# Fitting a nanobody to an arsenate reductase

The target is an arsenate reductase (glutaredoxin) from unclassified Flavobacteriaceae: MEFTIYHNPRCRKSREALEYLEEKGTEYRKVKYLEDLFDKETLGNVLKKIKLNPSEIVRKNETFWKKEYASRFLTEDQILEILVKHPRLIERPIITRSDKGVLARPLENLIDFLK

The starting binder is a 121-residue nanobody: QVQLQESGGGLVQPGGSLRLSCAASGRTSGSYDSSWFRQAPGKEREFVAVAYRTGGIIFYADSVQGRFTVSRDDAKNTVYLQMNSLKPEDTAVYYCAIRVLEGLFKSKGYWGQGTQVTVSS

This is the structural model for those sequences.
């Protein structure tokens, strides 16, 4: 089964994960999620695979998040909608295969996932 | 299943300090985001601060930045709001709120009953 990496080439951690997949000779498909956008269903399915809540994958140190949403008491569904609307807020990289996946922060999560 | 117990409010002179506490009991798993809000008479509730459970990220409202500090004692499951250089404008009922993850795509918000802070000569 082929792996999928949800990739941001401008992110060092995302590039490191991609390099690890290449080093191991892993067959993978690359999705640049800032260009090939999630919708609510597709992002929700990825989150189910990695077993993380929307609130657990927000890049909370982003200025935009701090200014627009930090003052609000949000549900997980509301956060999911925000991440779909503002994909730069999605933590990366995410690697999936079949019905499973990981957030490769730290990279050891990916190393363990490939074992 | 979570109860919040706020304490530390009271009457203080302008320029003084108070420390508010918010002790969480029940099934929190010890992992939650926490926020402080306040409401002055005749005004809407306003944001004061948020401390996220991961990453050490804390964000403050502009009106309290530099004067208020959030801290957390995980062993006591308690969040603190240290309020320094208090002004009459800080007079309000202060509310603690937490968000607890209760499963995949499930979280629940809990609110304290509030504690009065009065800044007056």
């Amino acid at each position: 089964m082929e792996f999928t990496i949800y990739h941001n080439p401008r992110c060092r951690k995302s590039r490191e994960a991609l390099e690890y997949l290449e080093e191991k000779g892993t067959e993978y498909r690359k999705v640049k999620y800032l260009e090939d956008l999630f919708d609510k269903e597709t992002l929700g399915n990825v989150l189910k695979k990695i077993k993380l809540n929307p609130s657990e994958i927000v890049r909370k140190n982003e200025t935009f998040w701090k200014k627009e949403y930090a003052s609000r008491f949000l549900t997980e569904d509301q956060i999911l909608e925000i991440l779909v609307k503002h994909p730069r807020l999605i933590e990366r990289p995410i690697i999936t295969r079949s019905d499973k996946g990981v957030l490769a922060r730290p990279l050891e999560n990916l190393i363990d996932f490939l074992k | 299943q979570v109860q919040l117990q706020e304490s530390g409010g009271g009457l203080v002179q302008p320029g003084g300090s108070l420390r508010l506490s918010c002790a969480a009991s029940g099934r929190t798993s010890g992992s939650y985001d926490s926020s402080w809000f306040r409401q002055a008479p005749g005004k809407e509730r306003e944001f004061v601060a948020v401390a996220y459970r991961t990453g050490g990220i804390i964000f403050y409202a502009d009106s309290v930045q530099g004067r208020f500090t959030v801290s957390r004692d995980d062993a006591k499951n308690t969040v603190y709001l240290q309020m320094n250089s208090l002004k009459p404008e800080d007079t309000a009922v202060y509310y603690c709120a937490i968000r607890v993850l209760e499963g995949l795509f499930k979280s629940k918000g809990y609110w304290g009953q509030g504690t009065q802070v009065t800044v007056s000569s």

The site is a run of helices and loops between roughly residues 44 and 80 of the target. The nanobody's CDR2 loop faces target E56, K60, N61, W65, K66 and A70. Its CDR3 loop reaches from the target's G44 to P54 stretch across to E76, and joins framework residues around target S71 and F73. Numbering is sequential along each chain, with no antibody scheme.

Every structure and outcome here is a computed prediction, untested at the bench. Each step edits the template, meaning the best design so far, and edits carry forward only when they improve on it.

## The CDR2 face

Step 1 combines V50T and F59L in CDR2 with I98L in CDR3. Under these edits, binding is predicted to be far worse. Binder F59 lies against target K66 and A70, whereas the smaller leucine keeps only K66. Positions 50 and 98 merely graze target A70 and F73, respectively, before and after. Losing the ring may matter, but this step cannot divide the blame.

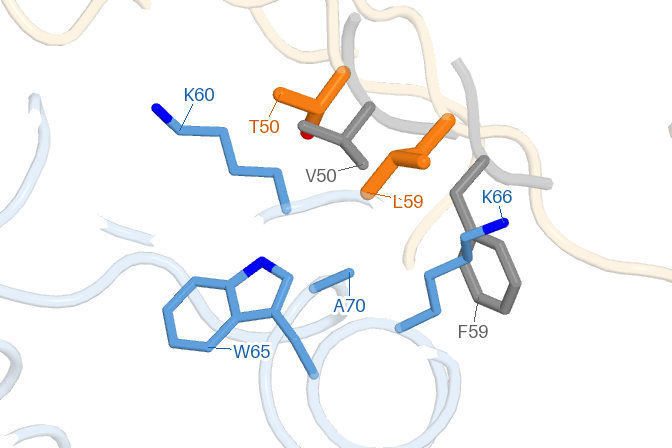
F59L and V50T beside target K60, W65, K66 and A70, with old side chains in gray, new ones in orange and target residues in blue. Dashes in these pictures mark polar contacts in a single prediction; only those that persist from model to model count as bonds in the text.

Step 2 is T54S in CDR2, and it makes about no difference to predicted complex formation. The threonine has no lasting contact with the target, and serine, a methyl group smaller, only brushes target K60. The template keeps T54.

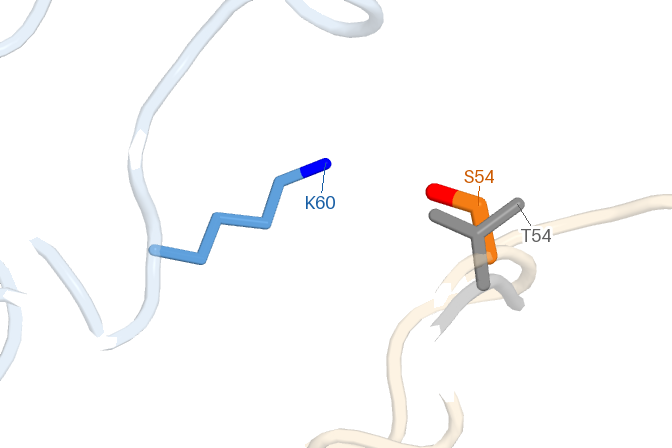
T54S beside target K60.

## The leucines of CDR3

In step 3, the expected effect of L101F is that binding gets much weaker. Binder L101 nestles against target N53, E56 and E76, while phenylalanine only skims N53, S55 and E76. A new contact between binder F59 and target K60 does not compensate. The broad, rigid ring probably fits this polar surface less well than a branched side chain.

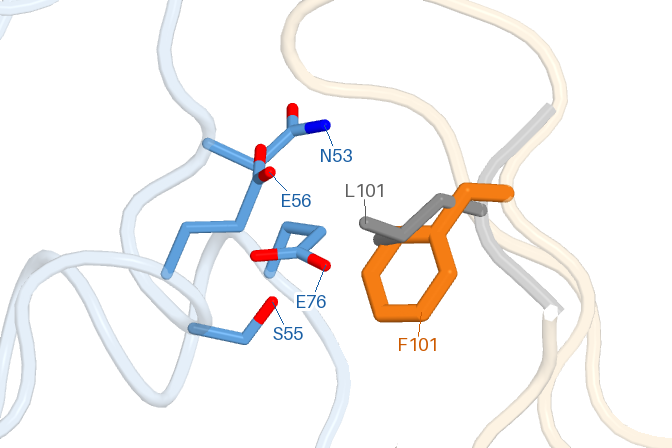
L101F among target N53, S55, E56 and E76.

Under L104N, step 4, modelled binding is far worse. The leucine rests on target K48, K51 and L52, where the lysines' long carbon stems offer a greasy surface. The polar asparagine gives that up for a glancing touch on target N53, and neighboring binder G103 loses its backbone hydrogen bond to N53. The leucine may therefore also hold this turn in place.

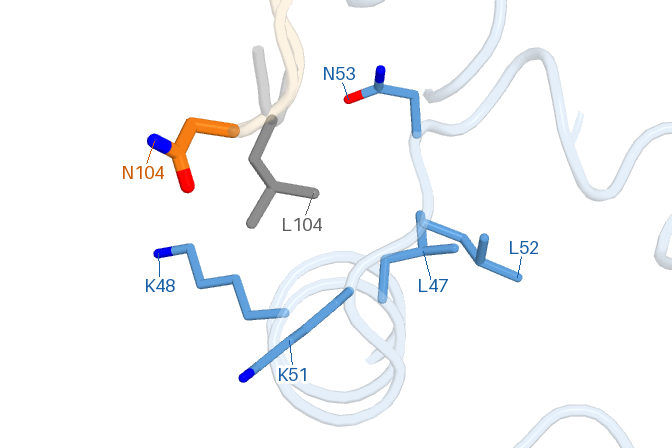
L104N with target L47, K48, K51, L52 and N53.

## Around target K60, K66 and A70

Step 5 takes V50T alone, and the predicted consequence for complex formation is a large loss. Valine only grazes target A70, and threonine adds a hydrogen bond to that residue's backbone. One plausible reading is that the bond cannot repay the cost of taking a hydroxyl out of water. Whatever the cause, V50T does harm without its companions from step 1.

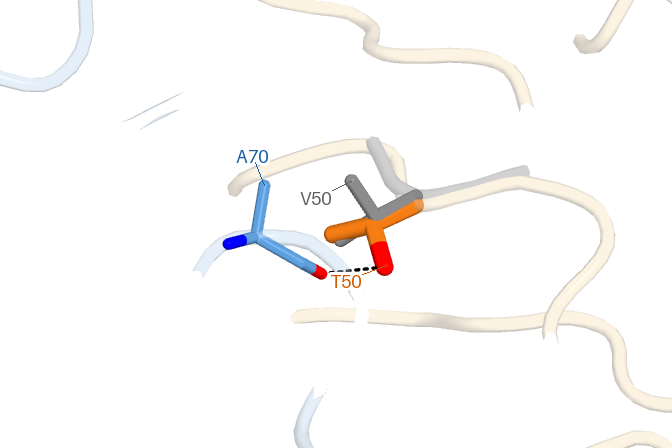
V50T next to target A70.

The expected effect of F59E, step 6, is much weaker binding. Glutamate still lies along target K66 and A70, and even forms a salt bridge with K66. Exposed charge pairs often earn little, because water already serves both partners well, and this one seems a poor substitute for an aromatic face.

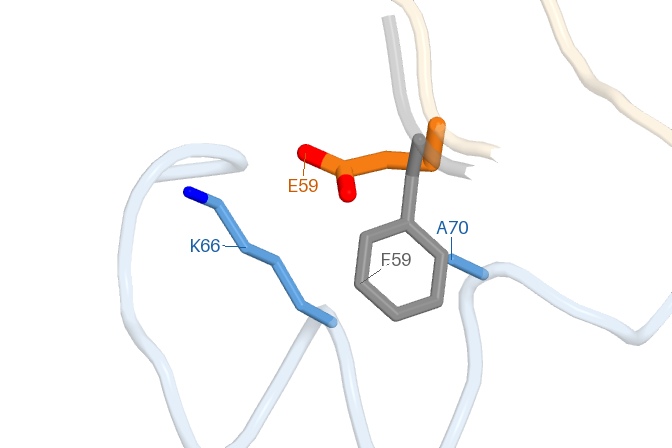
F59E beside target K66 and A70.

Step 7 brings V50W and F59S in CDR2 together with F105L in CDR3. Under this trio, predicted binding is far worse. In the template, F105 sits against target G44, L47, K48 and P54. The variant trades away that ring and the one at 59 while adding bulk near target A70. It cannot be placed reliably on the target, so its contacts are unknown and no one edit can be blamed.

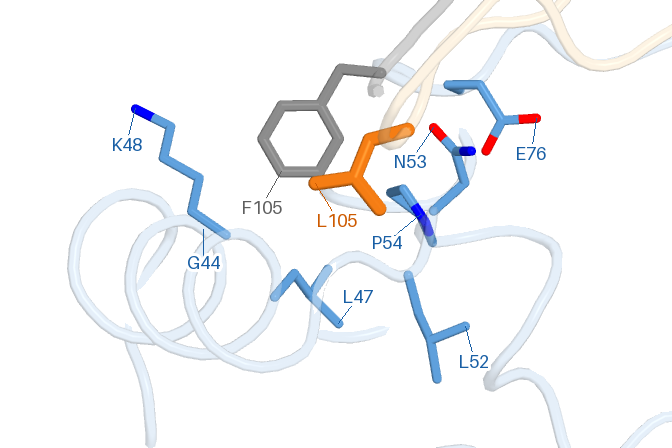
F105L laid onto the template's pose, near target G44, L47, K48 and P54.

Step 8 makes R53W, I57Q and F59Y, all in CDR2, and the computed result for complex formation is a gain. Y59 keeps the ring against target K66 and A70, and adds a hydrogen bond to the backbone of target K60. Q57 preserves isoleucine's contacts with target K60 and N61 while hydrogen bonding to N61. W53 gives up arginine's salt bridge to target E56 and finds no steady partner, though binder T54 now settles against E56.

Adding polar bonds while preserving packing is a plausible explanation, but none of the edits is tested alone. All three enter the template.

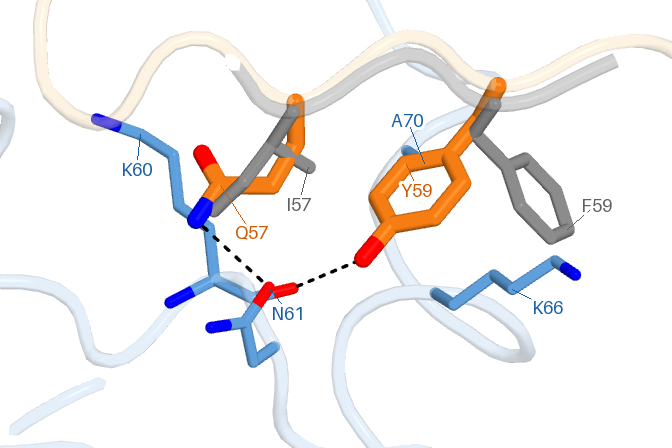
F59Y and I57Q with target K60, N61, K66 and A70.

## CDR3 and its surroundings

Step 9 joins Y52S in CDR2 to L104Y and K106R in CDR3, and binding is expected to get much weaker. Binder Y52 leans on target K60 and W65 and hydrogen bonds to W65, a reach that serine is unlikely to match. Tyrosine also enlarges the leucine position examined in step 4, while K106 has only faint contact with target N53 and E76. No dependable pose emerges to show which change matters.

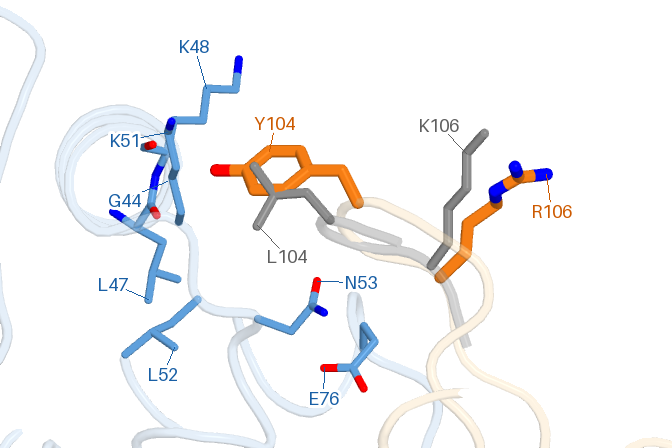
L104Y and K106R near target K48, K51, L52, N53 and E76.

Under L101H, step 10, predicted binding is worse. Histidine exchanges leucine's packing against target N53 and E56 for a hydrogen bond to target E76. Other contacts shift too: binder V50 and Y59 leave target A70, and binder F105 leaves target G44, although Y59 gains contacts with target K60 and N61 and binder R99 bonds to the backbone of target L74. Together with step 3, this suggests that rings sit awkwardly at 101.

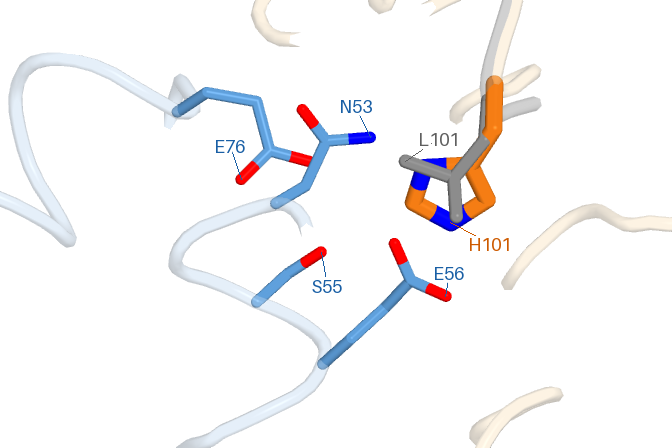
L101H among target N53, S55, E56 and E76.

Step 11 is G109M, late in CDR3, and its modelled consequence for the complex is a loss. Methionine presses on target F73, which glycine hardly reaches, and binder S107 gains a hydrogen bond to target E76. However, binder R99 comes off F73, Y59 comes off target A70, and Q57 loses its bond to target N61. The added side chain seems to compete for a surface that is already covered.

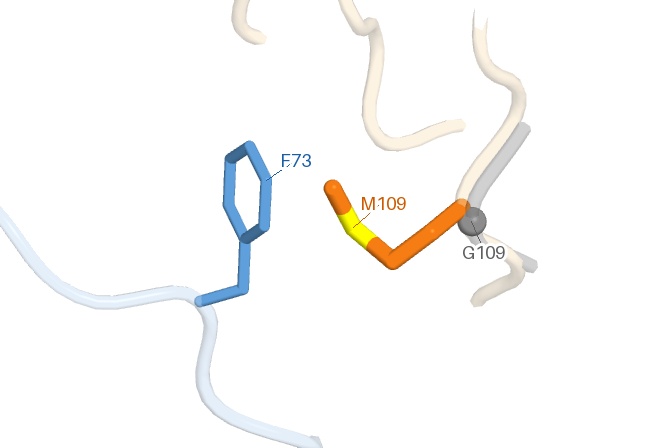
G109M beside target F73.

In step 12, the predicted effect of S107K in CDR3 is that binding gets much weaker. The small serine sits against target E76, so a positive charge might seem a natural partner. Yet the variant has no trustworthy pose, and contacts cannot explain the result. Lysine may be too long, or unwelcome near the binder's own R99 and K106.

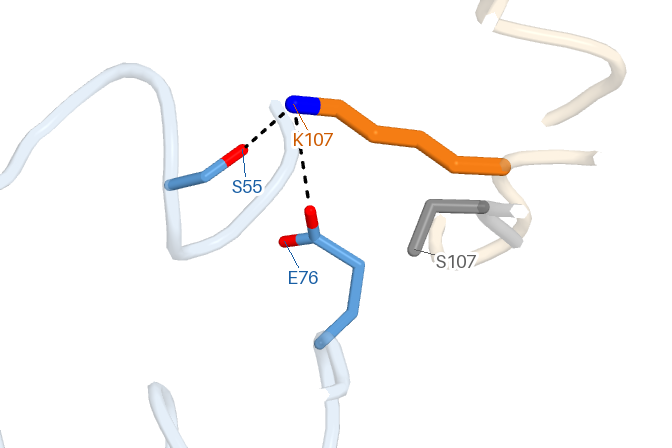
S107K near target S55 and E76.

## Target E56, K60 and their neighbors

Step 13 tries T54S again, now on the template carrying W53, Q57 and Y59. Under this edit, predicted binding is better. Threonine and serine both touch target E56 and make a backbone hydrogen bond to target K60, so the differences lie elsewhere. Binder W53 now rests on E56, R99 bonds to the backbone of target L74, and L101 meets target E76 as S107 eases away from it.

Dropping the methyl group may let the remodelled loop settle. The edit was neutral in step 2, when this position had no steady contact, so its value appears to depend on its neighbors. S54 joins the template.

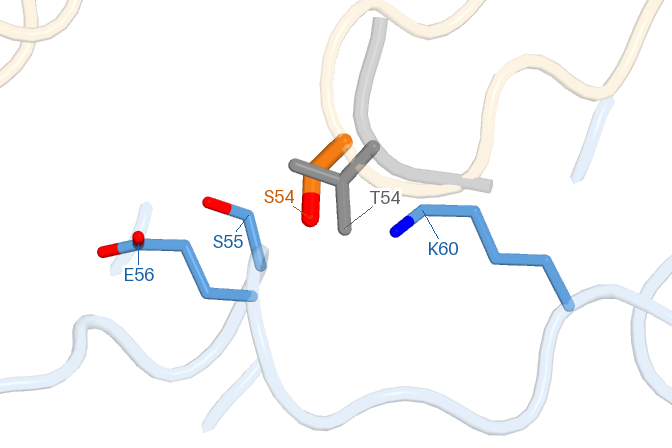
T54S with target S55, E56 and K60.

Step 14, Y59W, brings a loss in computed complex formation. Tryptophan still covers target K66 and A70, but tyrosine's hydrogen bond to the target K60 backbone disappears, as does the bond from binder Q57 to target N61. A bigger ring apparently cannot replace a well-placed hydroxyl.

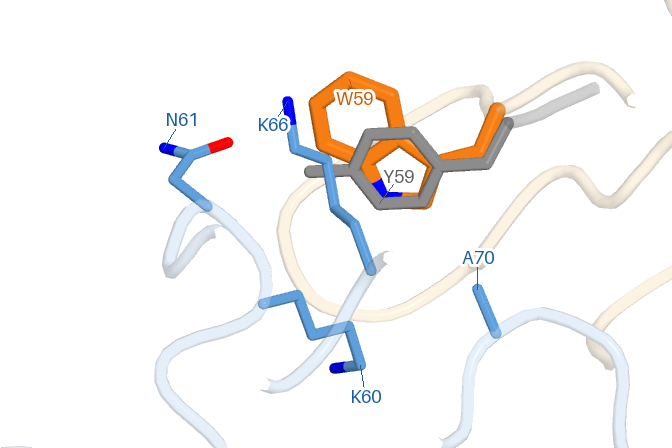
Y59W beside target K60, N61, K66 and A70.

## From target N53 to E76

Step 15 combines Y52D in CDR2 with G103H and F105M in CDR3, and the expected effect is much weaker binding. The edits remove the tyrosine facing target K60 and W65, put a side chain on the glycine whose backbone bonds to target N53, and replace the ring against target L47 and P54 with a flexible chain. Any of these could hurt, and the variant's placement is too uncertain to tell which does.

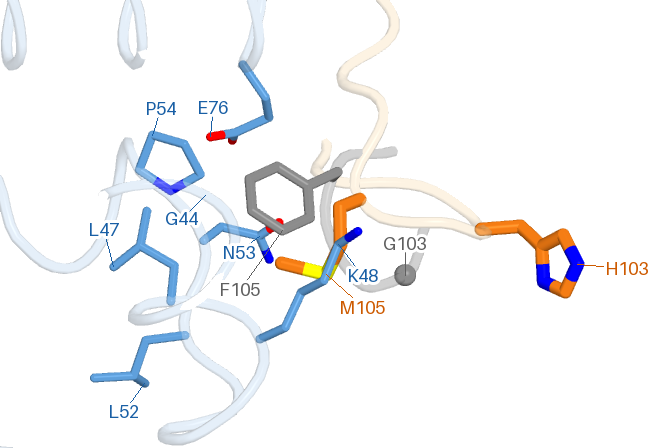
F105M and G103H laid onto the template's pose, near target G44, L47, K48, N53 and P54.

Under S107D, step 16, binding is predicted to be better. In this template, serine only brushes target T75 and E76. Aspartate fits against both and hydrogen bonds to the backbone of E76. An acid beside a glutamate looks odd, but E76 begins a helix, where free backbone NH groups often welcome a carboxylate. That reading also fits the poor showing of lysine here. D107 is kept.

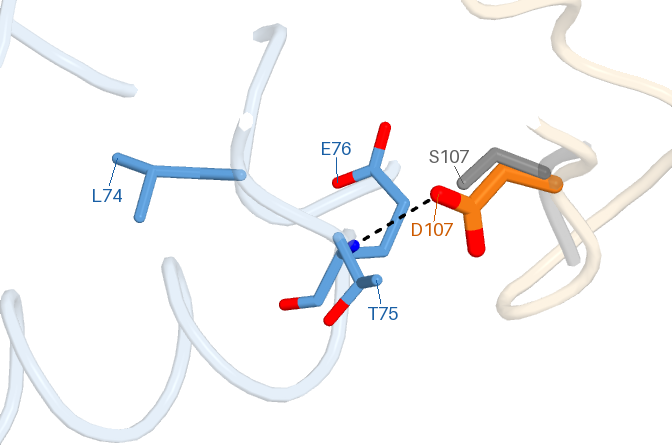
S107D beside target L74, T75 and E76.

## The whole interface

The best design carries R53W, T54S, I57Q, F59Y and S107D. It has a confidently modelled interface and is predicted to bind far better than the starting nanobody.

Its sequence is: QVQLQESGGGLVQPGGSLRLSCAASGRTSGSYDSSWFRQAPGKEREFVAVAYWSGGQIYYADSVQGRFTVSRDDAKNTVYLQMNSLKPEDTAVYYCAIRVLEGLFKDKGYWGQGTQVTVSS

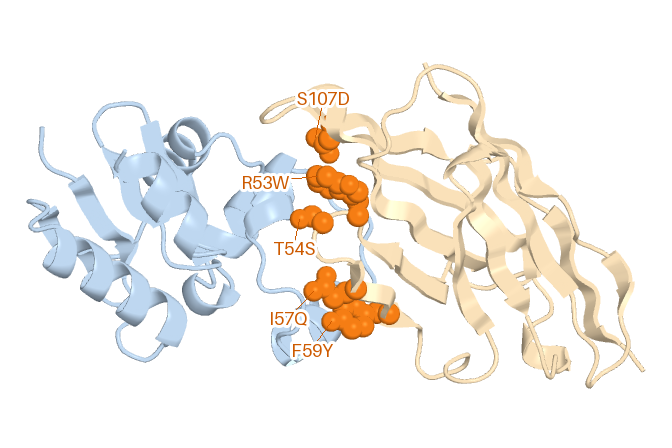
The final complex, with the target in pale blue, the binder in pale orange and side chains that differ from the start as orange spheres.

In CDR2, the predictions favor packing combined with hydrogen bonds: Y52 against target K60 and W65, Q57 at target N61, and Y59 spanning target K60, K66 and A70. They prefer valine to threonine at 50, and serine to threonine at 54 once W53, Q57 and Y59 are present. The separate worth of W53 and Q57 remains unknown.

In CDR3, they favor leucines at 101 and 104, a short acid at 107 and glycine over methionine at 109, leaving target F73 to binder F37, A97, R99 and W111. Binder G103 and F105 grip target N53 through their backbones, and the F105 ring covers the patch around target L47 and P54. Like Y52, both look worth keeping, though they are only ever changed alongside other residues.

The predictions argue against rings at 101, asparagine at 104, lysine at 107, and glutamate or tryptophan at 59. They also warn against giving up well-fitted nonpolar surface just to gain a hydrogen bond or salt bridge.